# Antibody substitutions at the surface of a clostridial DUF3888 protein

The target is a DUF3888 domain-containing protein from Clostridium, and the sequence used here may be just one domain of it. The binder is an antibody Fv.

Target sequence: MMLLRPTIQQGVDDYYKRYFTETPGVGSGPVEILDIRKDSNGGYDITVNVLPYYGPHNSVGKDQMLLYVTENSTEIKSFQHLESYEIYGSYQDYIIQWPPS

Starting antibody: VH: EVQLVESGGSVVQPGRALRLSCAASGITISSQDMYWVRQAPGKGLEWLGVIYRNDDSTYYADSVKGRFTISRDNSKNTLYLQMNSLRIEDTAVYYCAKRRVRDPGQPHWSGVWGQGTTVTVSS VL: QSVLTQPRSVSGSPGQSVTISCTGTSSDVGYSKRFSWYQQHPGKAPKFMIYDVSPSSSGVPDRFSGSKSGNTASLIISGLQAEDEADYYCSSYTSDDERVFGGGTQLTVL

Folding the sequences together gives this model.
């Protein structure tokens, strides 16, 4: 969903900024919605998987987020790094250190 | 356990075509960046090209660009190397491999190569 | 383009340490790039050993480690054993997504 993407990108940026000199993008890339649950306050808990990337082909990881969405706000309740992928080409220059295992 | 098994290597004459297969198990091949490497007799390793998971786009080494094509068949979980206009210098053992992955909580990177299939190009 | 340079051979005695170097000829394959190492016994497929300076692949003894300084990566084998006798290849990606391999180093265990 287009409205979630800025919040998803913020979560990716917050996680990766200590590992890479330039954080990867989520842009118009795939977002897999795993679960949607309405809570008792009228908000929604949305679980997503994302594949942040550099350039057209270089996914760098697979990450899972729990988002809390209301009419007026979207926030990240949790972030879990699931996988790291080998980085190609000149994007290797961004690596400070790999995310912890 | 992830396994990659190459097949289709044979003896062929120069100018002919040959297709190699790389059957995968323990992974879904469409979810992986995959690449081919070869090793001529008594020589080192030469990377040939990659097929990317996202859009099946490909990138090739100059030595094979225009002659070799990487593709995959998701219904058979199999990677292919189509080799056209074969030359004597294409004689080698051909390996397929997958992109390295590191899971959270794992102390090491995962990398898998097949055992290879032999192509001999001779007149 | 850019080439990874390895010594043709190195040797060591059992129990000692050896280092196999791999030098990129430019920043395209050296300074900021990540290196991997492969072991190949005669007649066998290459075996992935180490990516970057991180822990090696599962099943690789702790005595195998990697380091990097500038354009040069090193594979360090401590406590050398007879089964370590093999060819060793370094590898890296260029800035153009091309993977390159070093020419290989033959390790002899005396």
């Amino acid at each position: 969903m287009m409205l979630l993407r800025p919040t998803i990108q913020q979560g990716v940026d917050d996680y990766y900024k200590r590992y890479f000199t330039e954080t990867p993008g989520v842009g118009s890339g795939p977002v897999e919605i795993l679960d949607i649950r309405k809570d008792s306050n009228g908000g929604y808990d949305i679980t997503v998987n994302v594949l942040p990337y550099y350039g057209p082909h270089n996914s760098v990881g697979k990450d899972q987020m729990l988002l809390y969405v209301t009419e007026n706000s979207t926030e990240i309740k949790s972030f879990q790094h699931l996988e790291s992928y080998e980085i190609y080409g000149s994007y290797q220059d961004y690596i400070i250190q790999w995310p912890p295992s | 356990e992830v396994q990659l098994v190459e097949s289709g290597g044979s003896v062929v004459q120069p100018g002919r075509a040959l297709r190699l297969s790389c059957a995968a198990s323990g992974i879904t091949i469409s979810s992986q960046d995959m690449y081919w490497v070869r090793q001529a007799p008594g020589k080192g390793l030469e990377w040939l090209g990659v097929i990317y998971r996202n859009d099946d786009s490909t990138y090739y080494a100059d030595s094979v660009k225009g002659r070799f094509t990487i593709s995959r068949d998701n219904s058979k979980n199999t990677l292919y190397l189509q080799m056209n206009s074969l030359r004597i210098e294409d004689t080698a053992v051909y390996y397929c491999a997958k992109r390295r992955v590191r899971d959270p909580g794992q102390p090491h990177w995962s990398g898998v190569w097949g055992q290879g299939t032999t192509v001999t190009v001779s007149s | 383009q850019s080439v990874l340079t390895q010594p043709r051979s190195v040797s060591g005695s059992p129990g000692q340490s050896v280092t196999i170097s791999c030098t990129g000829t430019s920043s395209d394959v050296g300074y900021s790039k990540r290196f991997s190492w492969y072991q190949q016994h005669p007649g066998k497929a290459p075996k992935f050993m180490i990516y970057d300076v991180s822990p090696s692949s599962s099943g690789v003894p702790d005595r195998f480690s990697g380091s990097k300084s500038g354009n040069t990566a090193s594979l360090i084998i401590s406590g050398l054993q007879a089964e370590d006798e093999a060819d060793y290849y370094c590898s890296s990606y260029t800035s153009d997504d091309e993977r390159v391999f070093g020419g290989g180093t033959q390790l002899t265990v005396l």

The site is mostly loop. It runs from the strand at Glu83 and Ser84 through Tyr85, Glu86 and Tyr88 into a short helix spanning Ser90 to Asp93, with His57, Ser59, Trp98 and Pro99 alongside. Antibody residues are labelled heavy-chain or light-chain, and all others belong to the target. Numbering is sequential along each chain and follows no antibody scheme.

Every structure here, and every gain, loss or tie, is a computational estimate, not a measurement. Each mutant is made from and compared with the baseline, the best design up to that point.

1. Light-chain Y93T, in CDR-L3, leaves predicted binding about the same. The tyrosine packs against Glu86 and Tyr88, and its backbone hydrogen-bonds to Gln92. Threonine gives up the packing but hydrogen-bonds to Gln92 and the Gly89 backbone, which may compensate. The baseline keeps tyrosine.

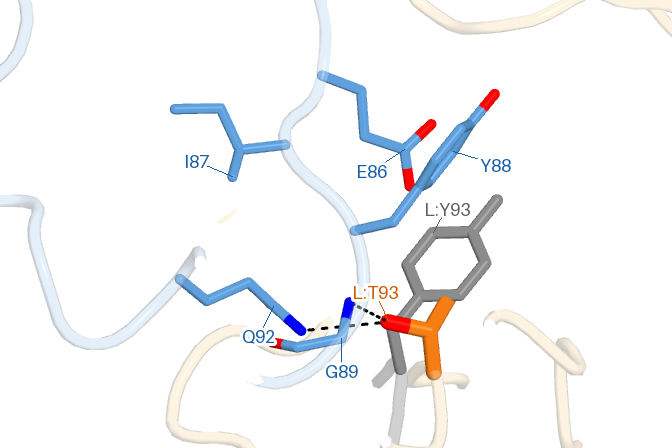
Light-chain Y93T near Glu86, Tyr88, Gly89 and Gln92, with the old side chain gray, the new one orange and target residues blue. The close-ups each come from a single predicted structure, whose polar contacts are dashed; the text follows the consensus of the predictions, so the two can differ.

2. With light-chain Y93K, predicted binding is far weaker. The complex has no reliable pose, so the new contacts are unknown. A long, charged side chain may fit poorly where a neutral one serves, even with acidic Glu86 nearby.

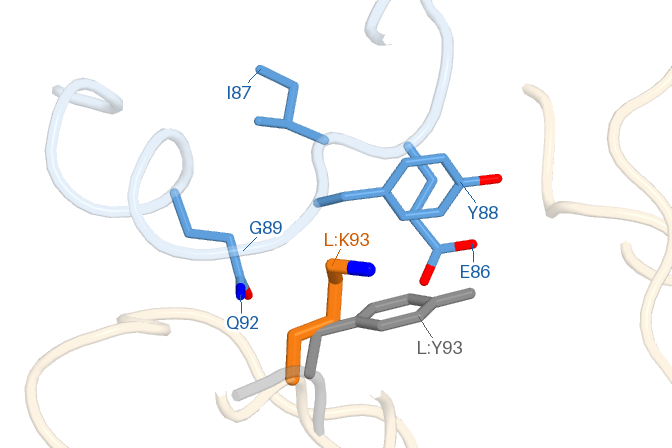
Light-chain Y93K laid onto the earlier design's pose, near Glu86, Tyr88 and Gln92.

3. Heavy-chain D103S, in CDR-H3, is expected to enhance affinity. The aspartate sits close to Glu83, another negative charge, while serine only grazes Leu82, Glu83 and Ser101. Relief of repulsion may help in this setting, and heavy-chain Arg99 also gains a hydrogen bond to Asn58. This becomes the baseline.

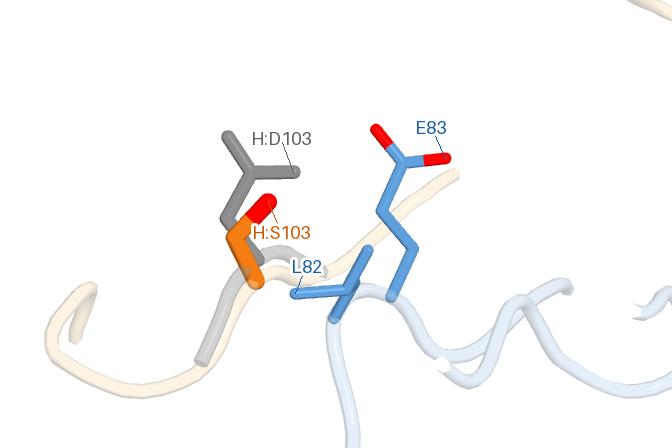
Heavy-chain D103S beside Leu82 and Glu83.

4. Predicted affinity falls with heavy-chain Y52F, in CDR-H2. Both rings pack against His57 and Tyr88, so the local contacts do not explain the drop. Farther away, light-chain Lys33 loses its salt bridge to Asp93 and its packing on Gln92. Tyrosine stays.

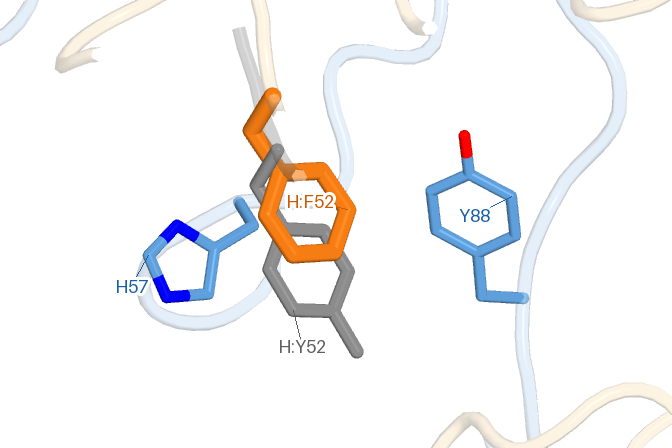
Heavy-chain Y52F beside His57 and Tyr88.

5. Heavy-chain D33R, in CDR-H1, ranks far worse. Aspartate both packs on and hydrogen-bonds to Tyr88, but arginine keeps only the packing. Heavy-chain Tyr52 also loses Tyr88, and heavy-chain Arg99 loses bonds to Asn58 and the Glu86 backbone. The larger, oppositely charged residue seems to unsettle this cluster.

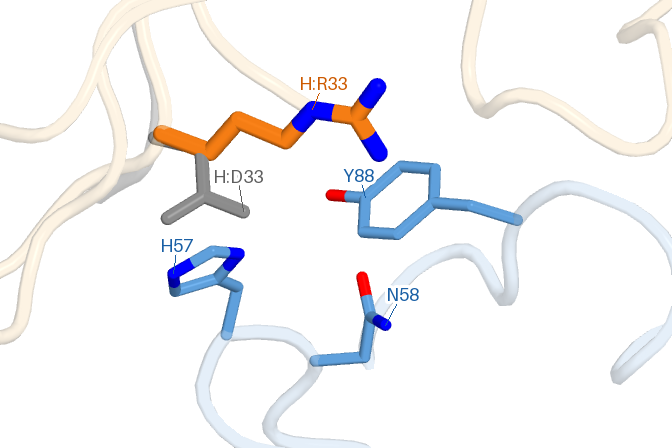
Heavy-chain D33R with His57, Asn58 and Tyr88.

6. Heavy-chain W109R is expected to reduce affinity sharply. This CDR-H3 tryptophan lies against Ser84, Tyr85, Glu86 and Trp98, whereas the arginine mutant cannot be placed with confidence. A flexible, charged chain probably cannot replace such a broad aromatic surface.

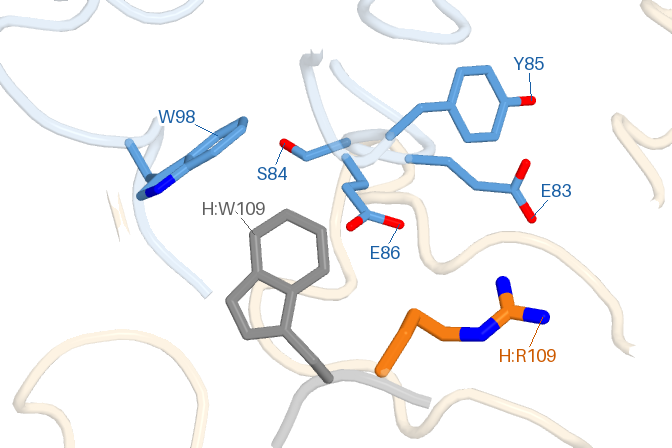
Heavy-chain W109R overlaid on the earlier design's pose, near Ser84, Tyr85, Glu86 and Trp98.

7. Light-chain S32N + K33R, both in CDR-L1, makes predicted binding stronger. Asparagine packs on Asp93 as serine did. Arginine preserves the lysine's salt bridge to Asp93 but packs on Ser90 instead of Gln92, while light-chain Tyr93 trades its Gln92 hydrogen bond for one to Glu86. Neither substitution can be credited alone, and both join the baseline.

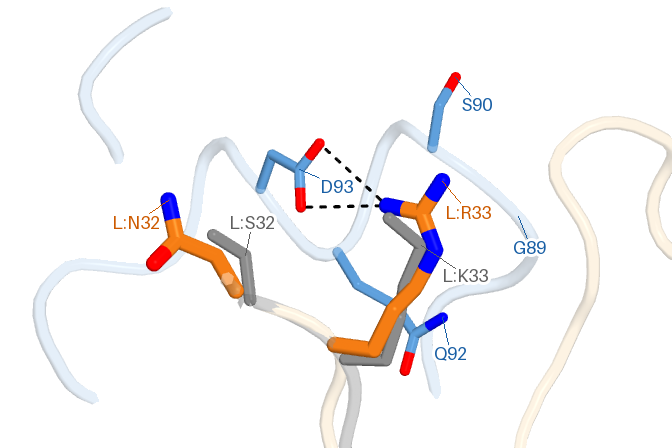
Light-chain S32N + K33R near Ser90, Gln92 and Asp93.

8. Predicted affinity drops steeply for heavy-chain Y52S. Serine still touches His57 but no longer reaches Tyr88. New contacts elsewhere, including a hydrogen bond from heavy-chain Asn54 to Ser59, apparently cannot make up for the missing phenol ring.

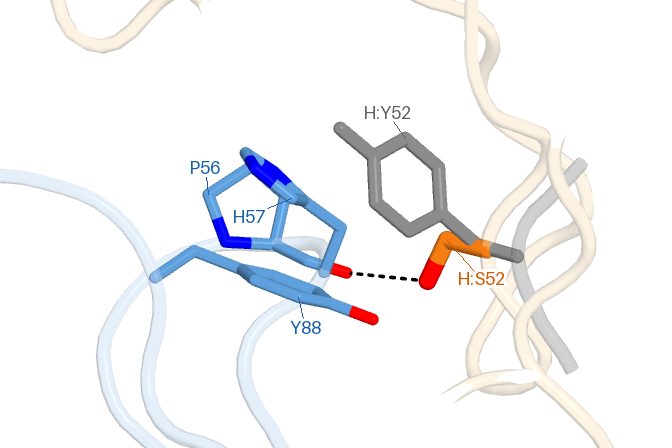
Heavy-chain Y52S with Pro56, His57 and Tyr88.

9. For heavy-chain R102W, in CDR-H3, predicted affinity rises. The backbone hydrogen bond with Ser84 survives. Arginine bonds to the Pro99 backbone and touches Ser101, whereas tryptophan packs on Pro99 itself, now joined by heavy-chain Trp109. Aromatic rings often sit well against proline, a plausible source of the gain. The substitution is carried forward.

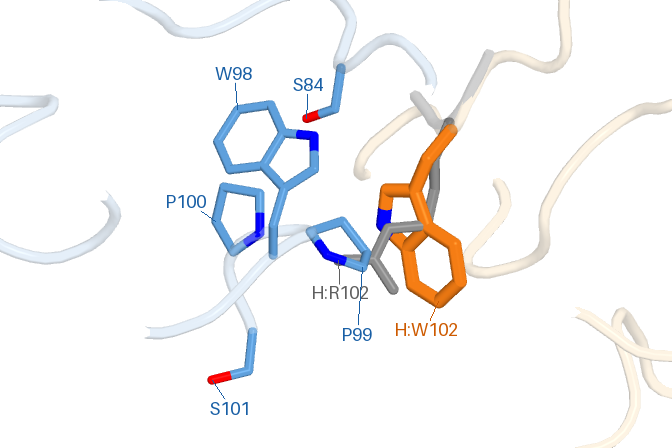
Heavy-chain R102W near Ser84, Trp98, Pro99 and Ser101.

10. Light-chain R33Q ranks worse. Glutamine retains the arginine's hydrogen bond to the Gly89 backbone and adds one to Gln92, but loses the Asp93 salt bridge and the packing on Gly89 and Ser90. Charge and packing appear to outweigh an extra neutral bond, so arginine remains.

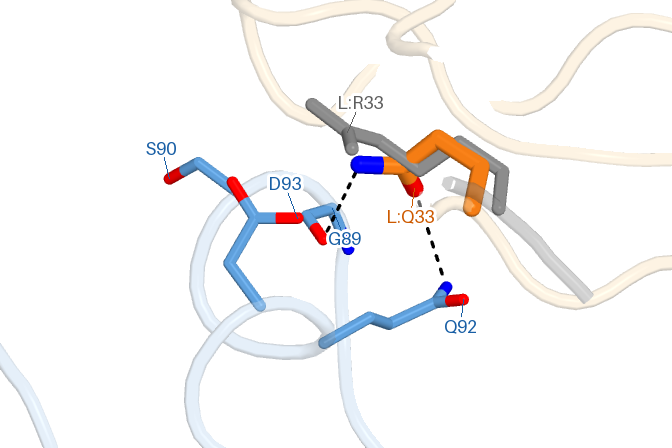
Light-chain R33Q with Gly89, Ser90, Gln92 and Asp93.

11. On the current baseline, heavy-chain Y52F gives much weaker predicted binding. The ring still meets His57 and Tyr88, although heavy-chain Asp33 stops packing on Tyr88. The tyrosine hydroxyl has no evident target partner, so any role it plays may be indirect.

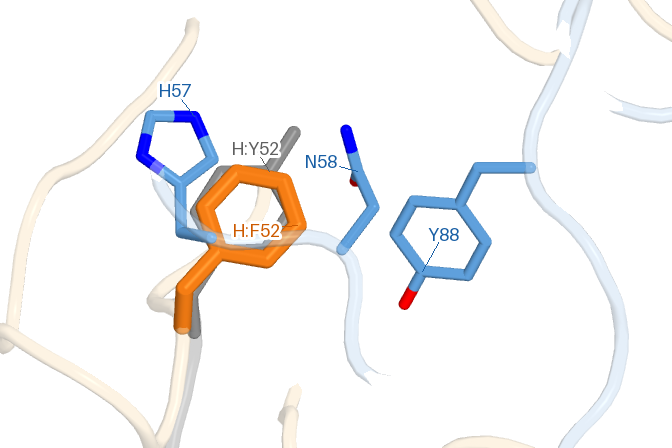
Heavy-chain Y52F near His57, Asn58 and Tyr88.

12. Light-chain Y51R brings a large fall in predicted affinity. This framework tyrosine packs against Glu86, and with arginine no trustworthy pose emerges. An opposite charge near the glutamate is apparently no substitute for the ring.

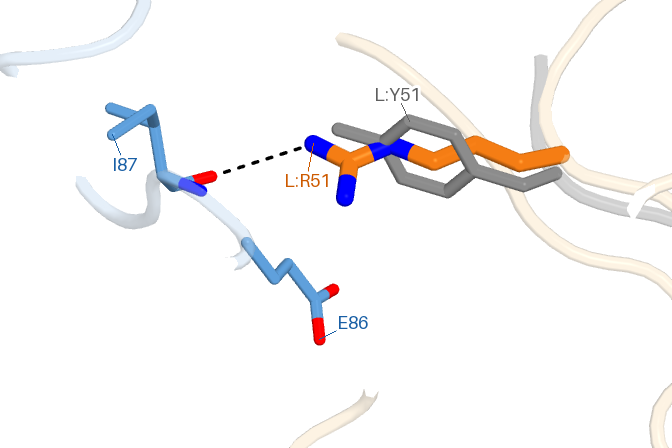
Light-chain Y51R beside Glu86 and Ile87.

13. Heavy-chain Y52F + light-chain R33Y is expected to reduce affinity. The phenylalanine keeps the His57 and Tyr88 packing. The new tyrosine lies along Gly89, Ser90 and Gln92 and bonds to the Ser90 backbone, but cannot form the Asp93 salt bridge. Since Y52F is unfavorable by itself, the loss cannot be pinned on R33Y.

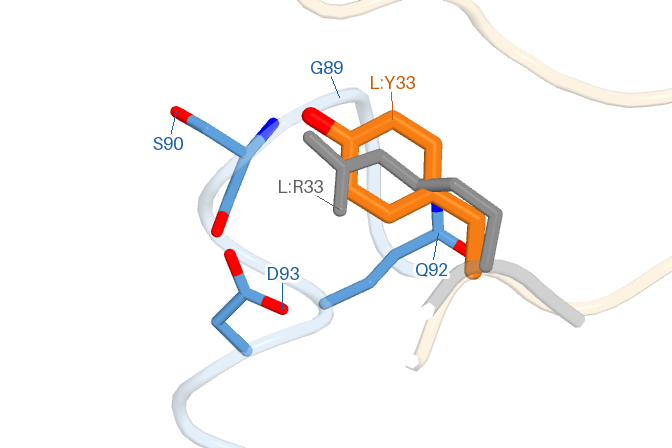
Light-chain R33Y with Gly89, Ser90, Gln92 and Asp93.

14. Heavy-chain D33E + light-chain Y51F ranks much worse. Glutamate, one carbon longer than aspartate, loses the Tyr88 hydrogen bond and only brushes that residue, His57 and Ser59. Phenylalanine makes only glancing contact with Glu86, where tyrosine packed. Both changes are chemically conservative, and either could be responsible.

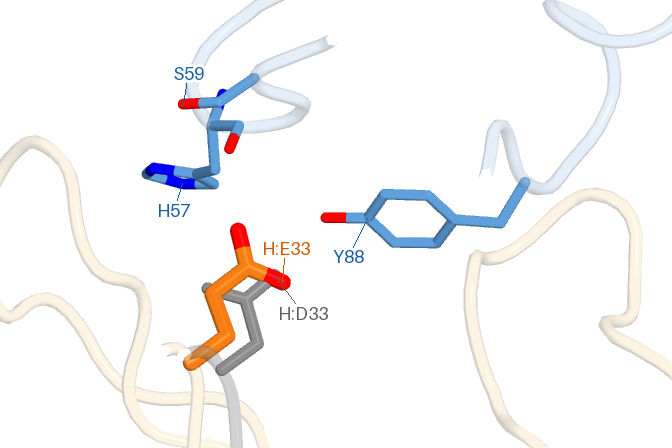
Heavy-chain D33E near His57, Ser59 and Tyr88.

15. Heavy-chain S103D restores the original residue, and predicted binding is stronger. Serine only skims Leu82 and Glu83, and aspartate now makes no lasting target contact, so the position itself offers no explanation. Elsewhere, heavy-chain Asp55 packs on His57, heavy-chain Arg99 bonds to Ser59, and light-chain Asn32 bonds to Asp93. The preference may depend on substitutions adopted since the third mutant. This is the new baseline.

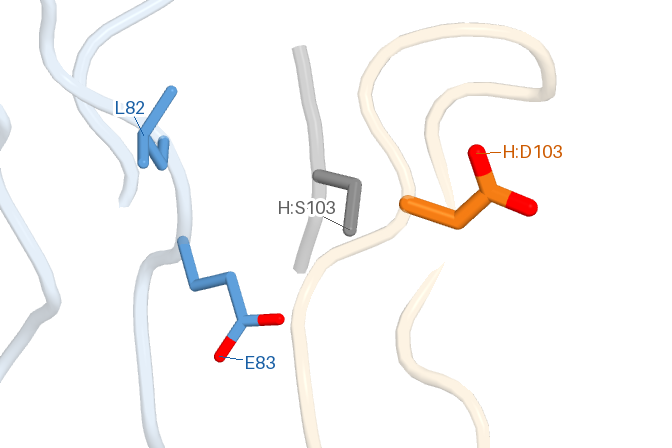
Heavy-chain S103D beside Leu82 and Glu83.

16. Predicted affinity falls a long way with heavy-chain Y52W. Tryptophan packs on His57 and Tyr88 as tyrosine does, but heavy-chain Asp33 loses its hydrogen bond to Tyr88, and the new heavy-chain contacts with His57 and Ser59 disappear. The bulkier ring may displace its neighbors.

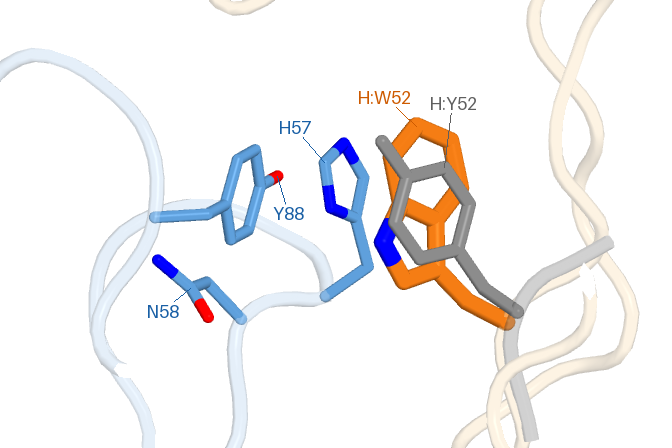
Heavy-chain Y52W with His57, Asn58 and Tyr88.

17. Applied to this baseline, heavy-chain Y52F + light-chain R33Y is expected to reduce affinity greatly. The phenylalanine again keeps its packing, and the tyrosine again gains contacts with Gln92 and the Ser90 backbone at the cost of the Asp93 salt bridge. Light-chain Asp96 also loses a bond to the Ser90 backbone. The two effects cannot be separated here.

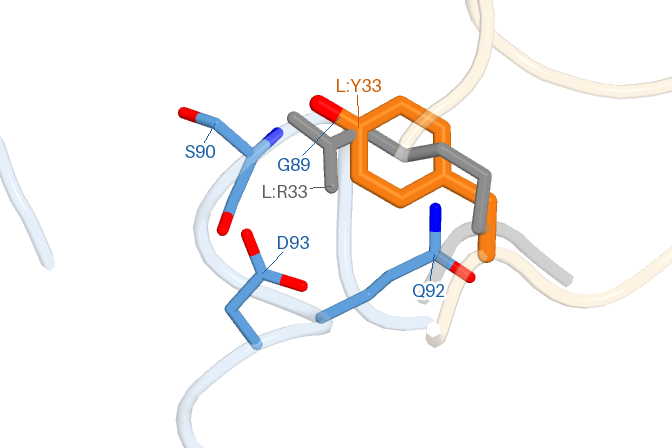
Light-chain R33Y near Gly89, Ser90, Gln92 and Asp93.

18. Heavy-chain Y52F alone ranks far worse. Its packing on His57 and Tyr88 persists, but heavy-chain Asp55 leaves His57, heavy-chain Arg99 loses a bond to Ser59, and the heavy-chain Arg100 backbone loses one to Glu86. The lost contacts vary between baselines, so why the hydroxyl matters remains uncertain.

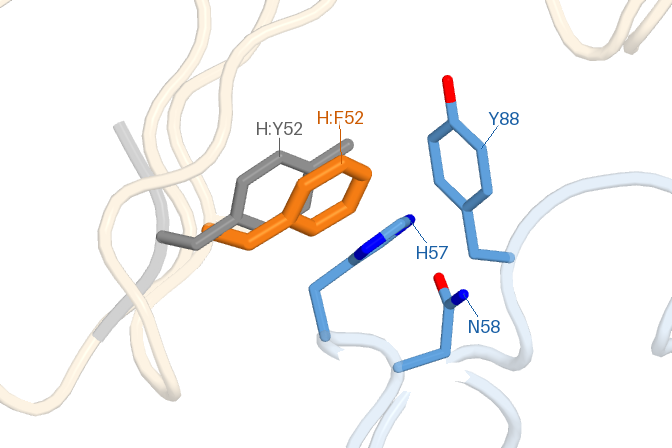
Heavy-chain Y52F beside His57, Asn58 and Tyr88.

The best design overall is the fifteenth mutant, which carries heavy-chain R102W and light-chain S32N + K33R, with heavy-chain position 103 back at aspartate. Its predicted binding is far stronger than that of the starting antibody, and its interface is modelled with confidence.

Final antibody: VH: EVQLVESGGSVVQPGRALRLSCAASGITISSQDMYWVRQAPGKGLEWLGVIYRNDDSTYYADSVKGRFTISRDNSKNTLYLQMNSLRIEDTAVYYCAKRRVWDPGQPHWSGVWGQGTTVTVSS VL: QSVLTQPRSVSGSPGQSVTISCTGTSSDVGYNRRFSWYQQHPGKAPKFMIYDVSPSSSGVPDRFSGSKSGNTASLIISGLQAEDEADYYCSSYTSDDERVFGGGTQLTVL

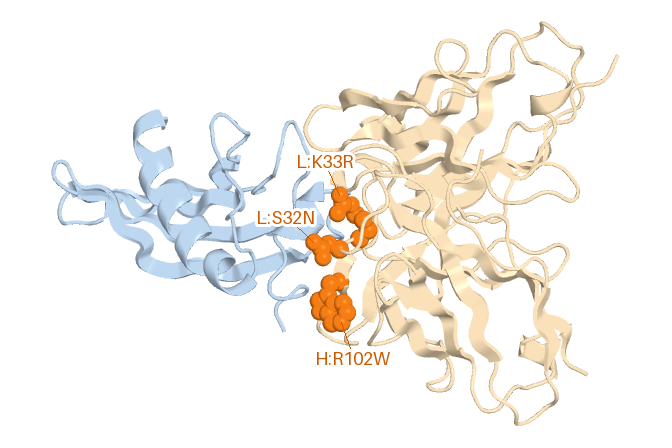
The final complex, with the target pale blue, the antibody pale orange and side chains that differ from the start shown as orange spheres.

The predictions favor a binder that closely surrounds Tyr88 and Glu86. At Tyr88, that means a short hydrogen-bond acceptor, aspartate, at heavy-chain 33, and tyrosine at heavy-chain 52, which also packs on His57. Glu86 is held by heavy-chain Arg99, by salt bridges from heavy-chain Arg100 and light-chain Arg99 (none of the three was varied), and by the ring of light-chain Tyr51. Light-chain 93 accepts tyrosine or threonine, both neutral and hydroxyl-bearing.

Toward Trp98 and Pro99, the models prefer broad aromatic surfaces, with tryptophan at heavy-chain 102 and 109. At the helix, they favor a positive charge facing Asp93, supplied by light-chain Arg33 with light-chain Asn32 beside it. Heavy-chain 103 carries little of the interface, and its preference shifts with context.

The predictions argue against phenylalanine, tryptophan or serine at heavy-chain 52, and against neutral glutamine at light-chain 33. They also disfavor adding positive charge simply because acidic residues are nearby: arginine at heavy-chain 33, heavy-chain 109 or light-chain 51, and lysine at light-chain 93, each make predicted binding far weaker.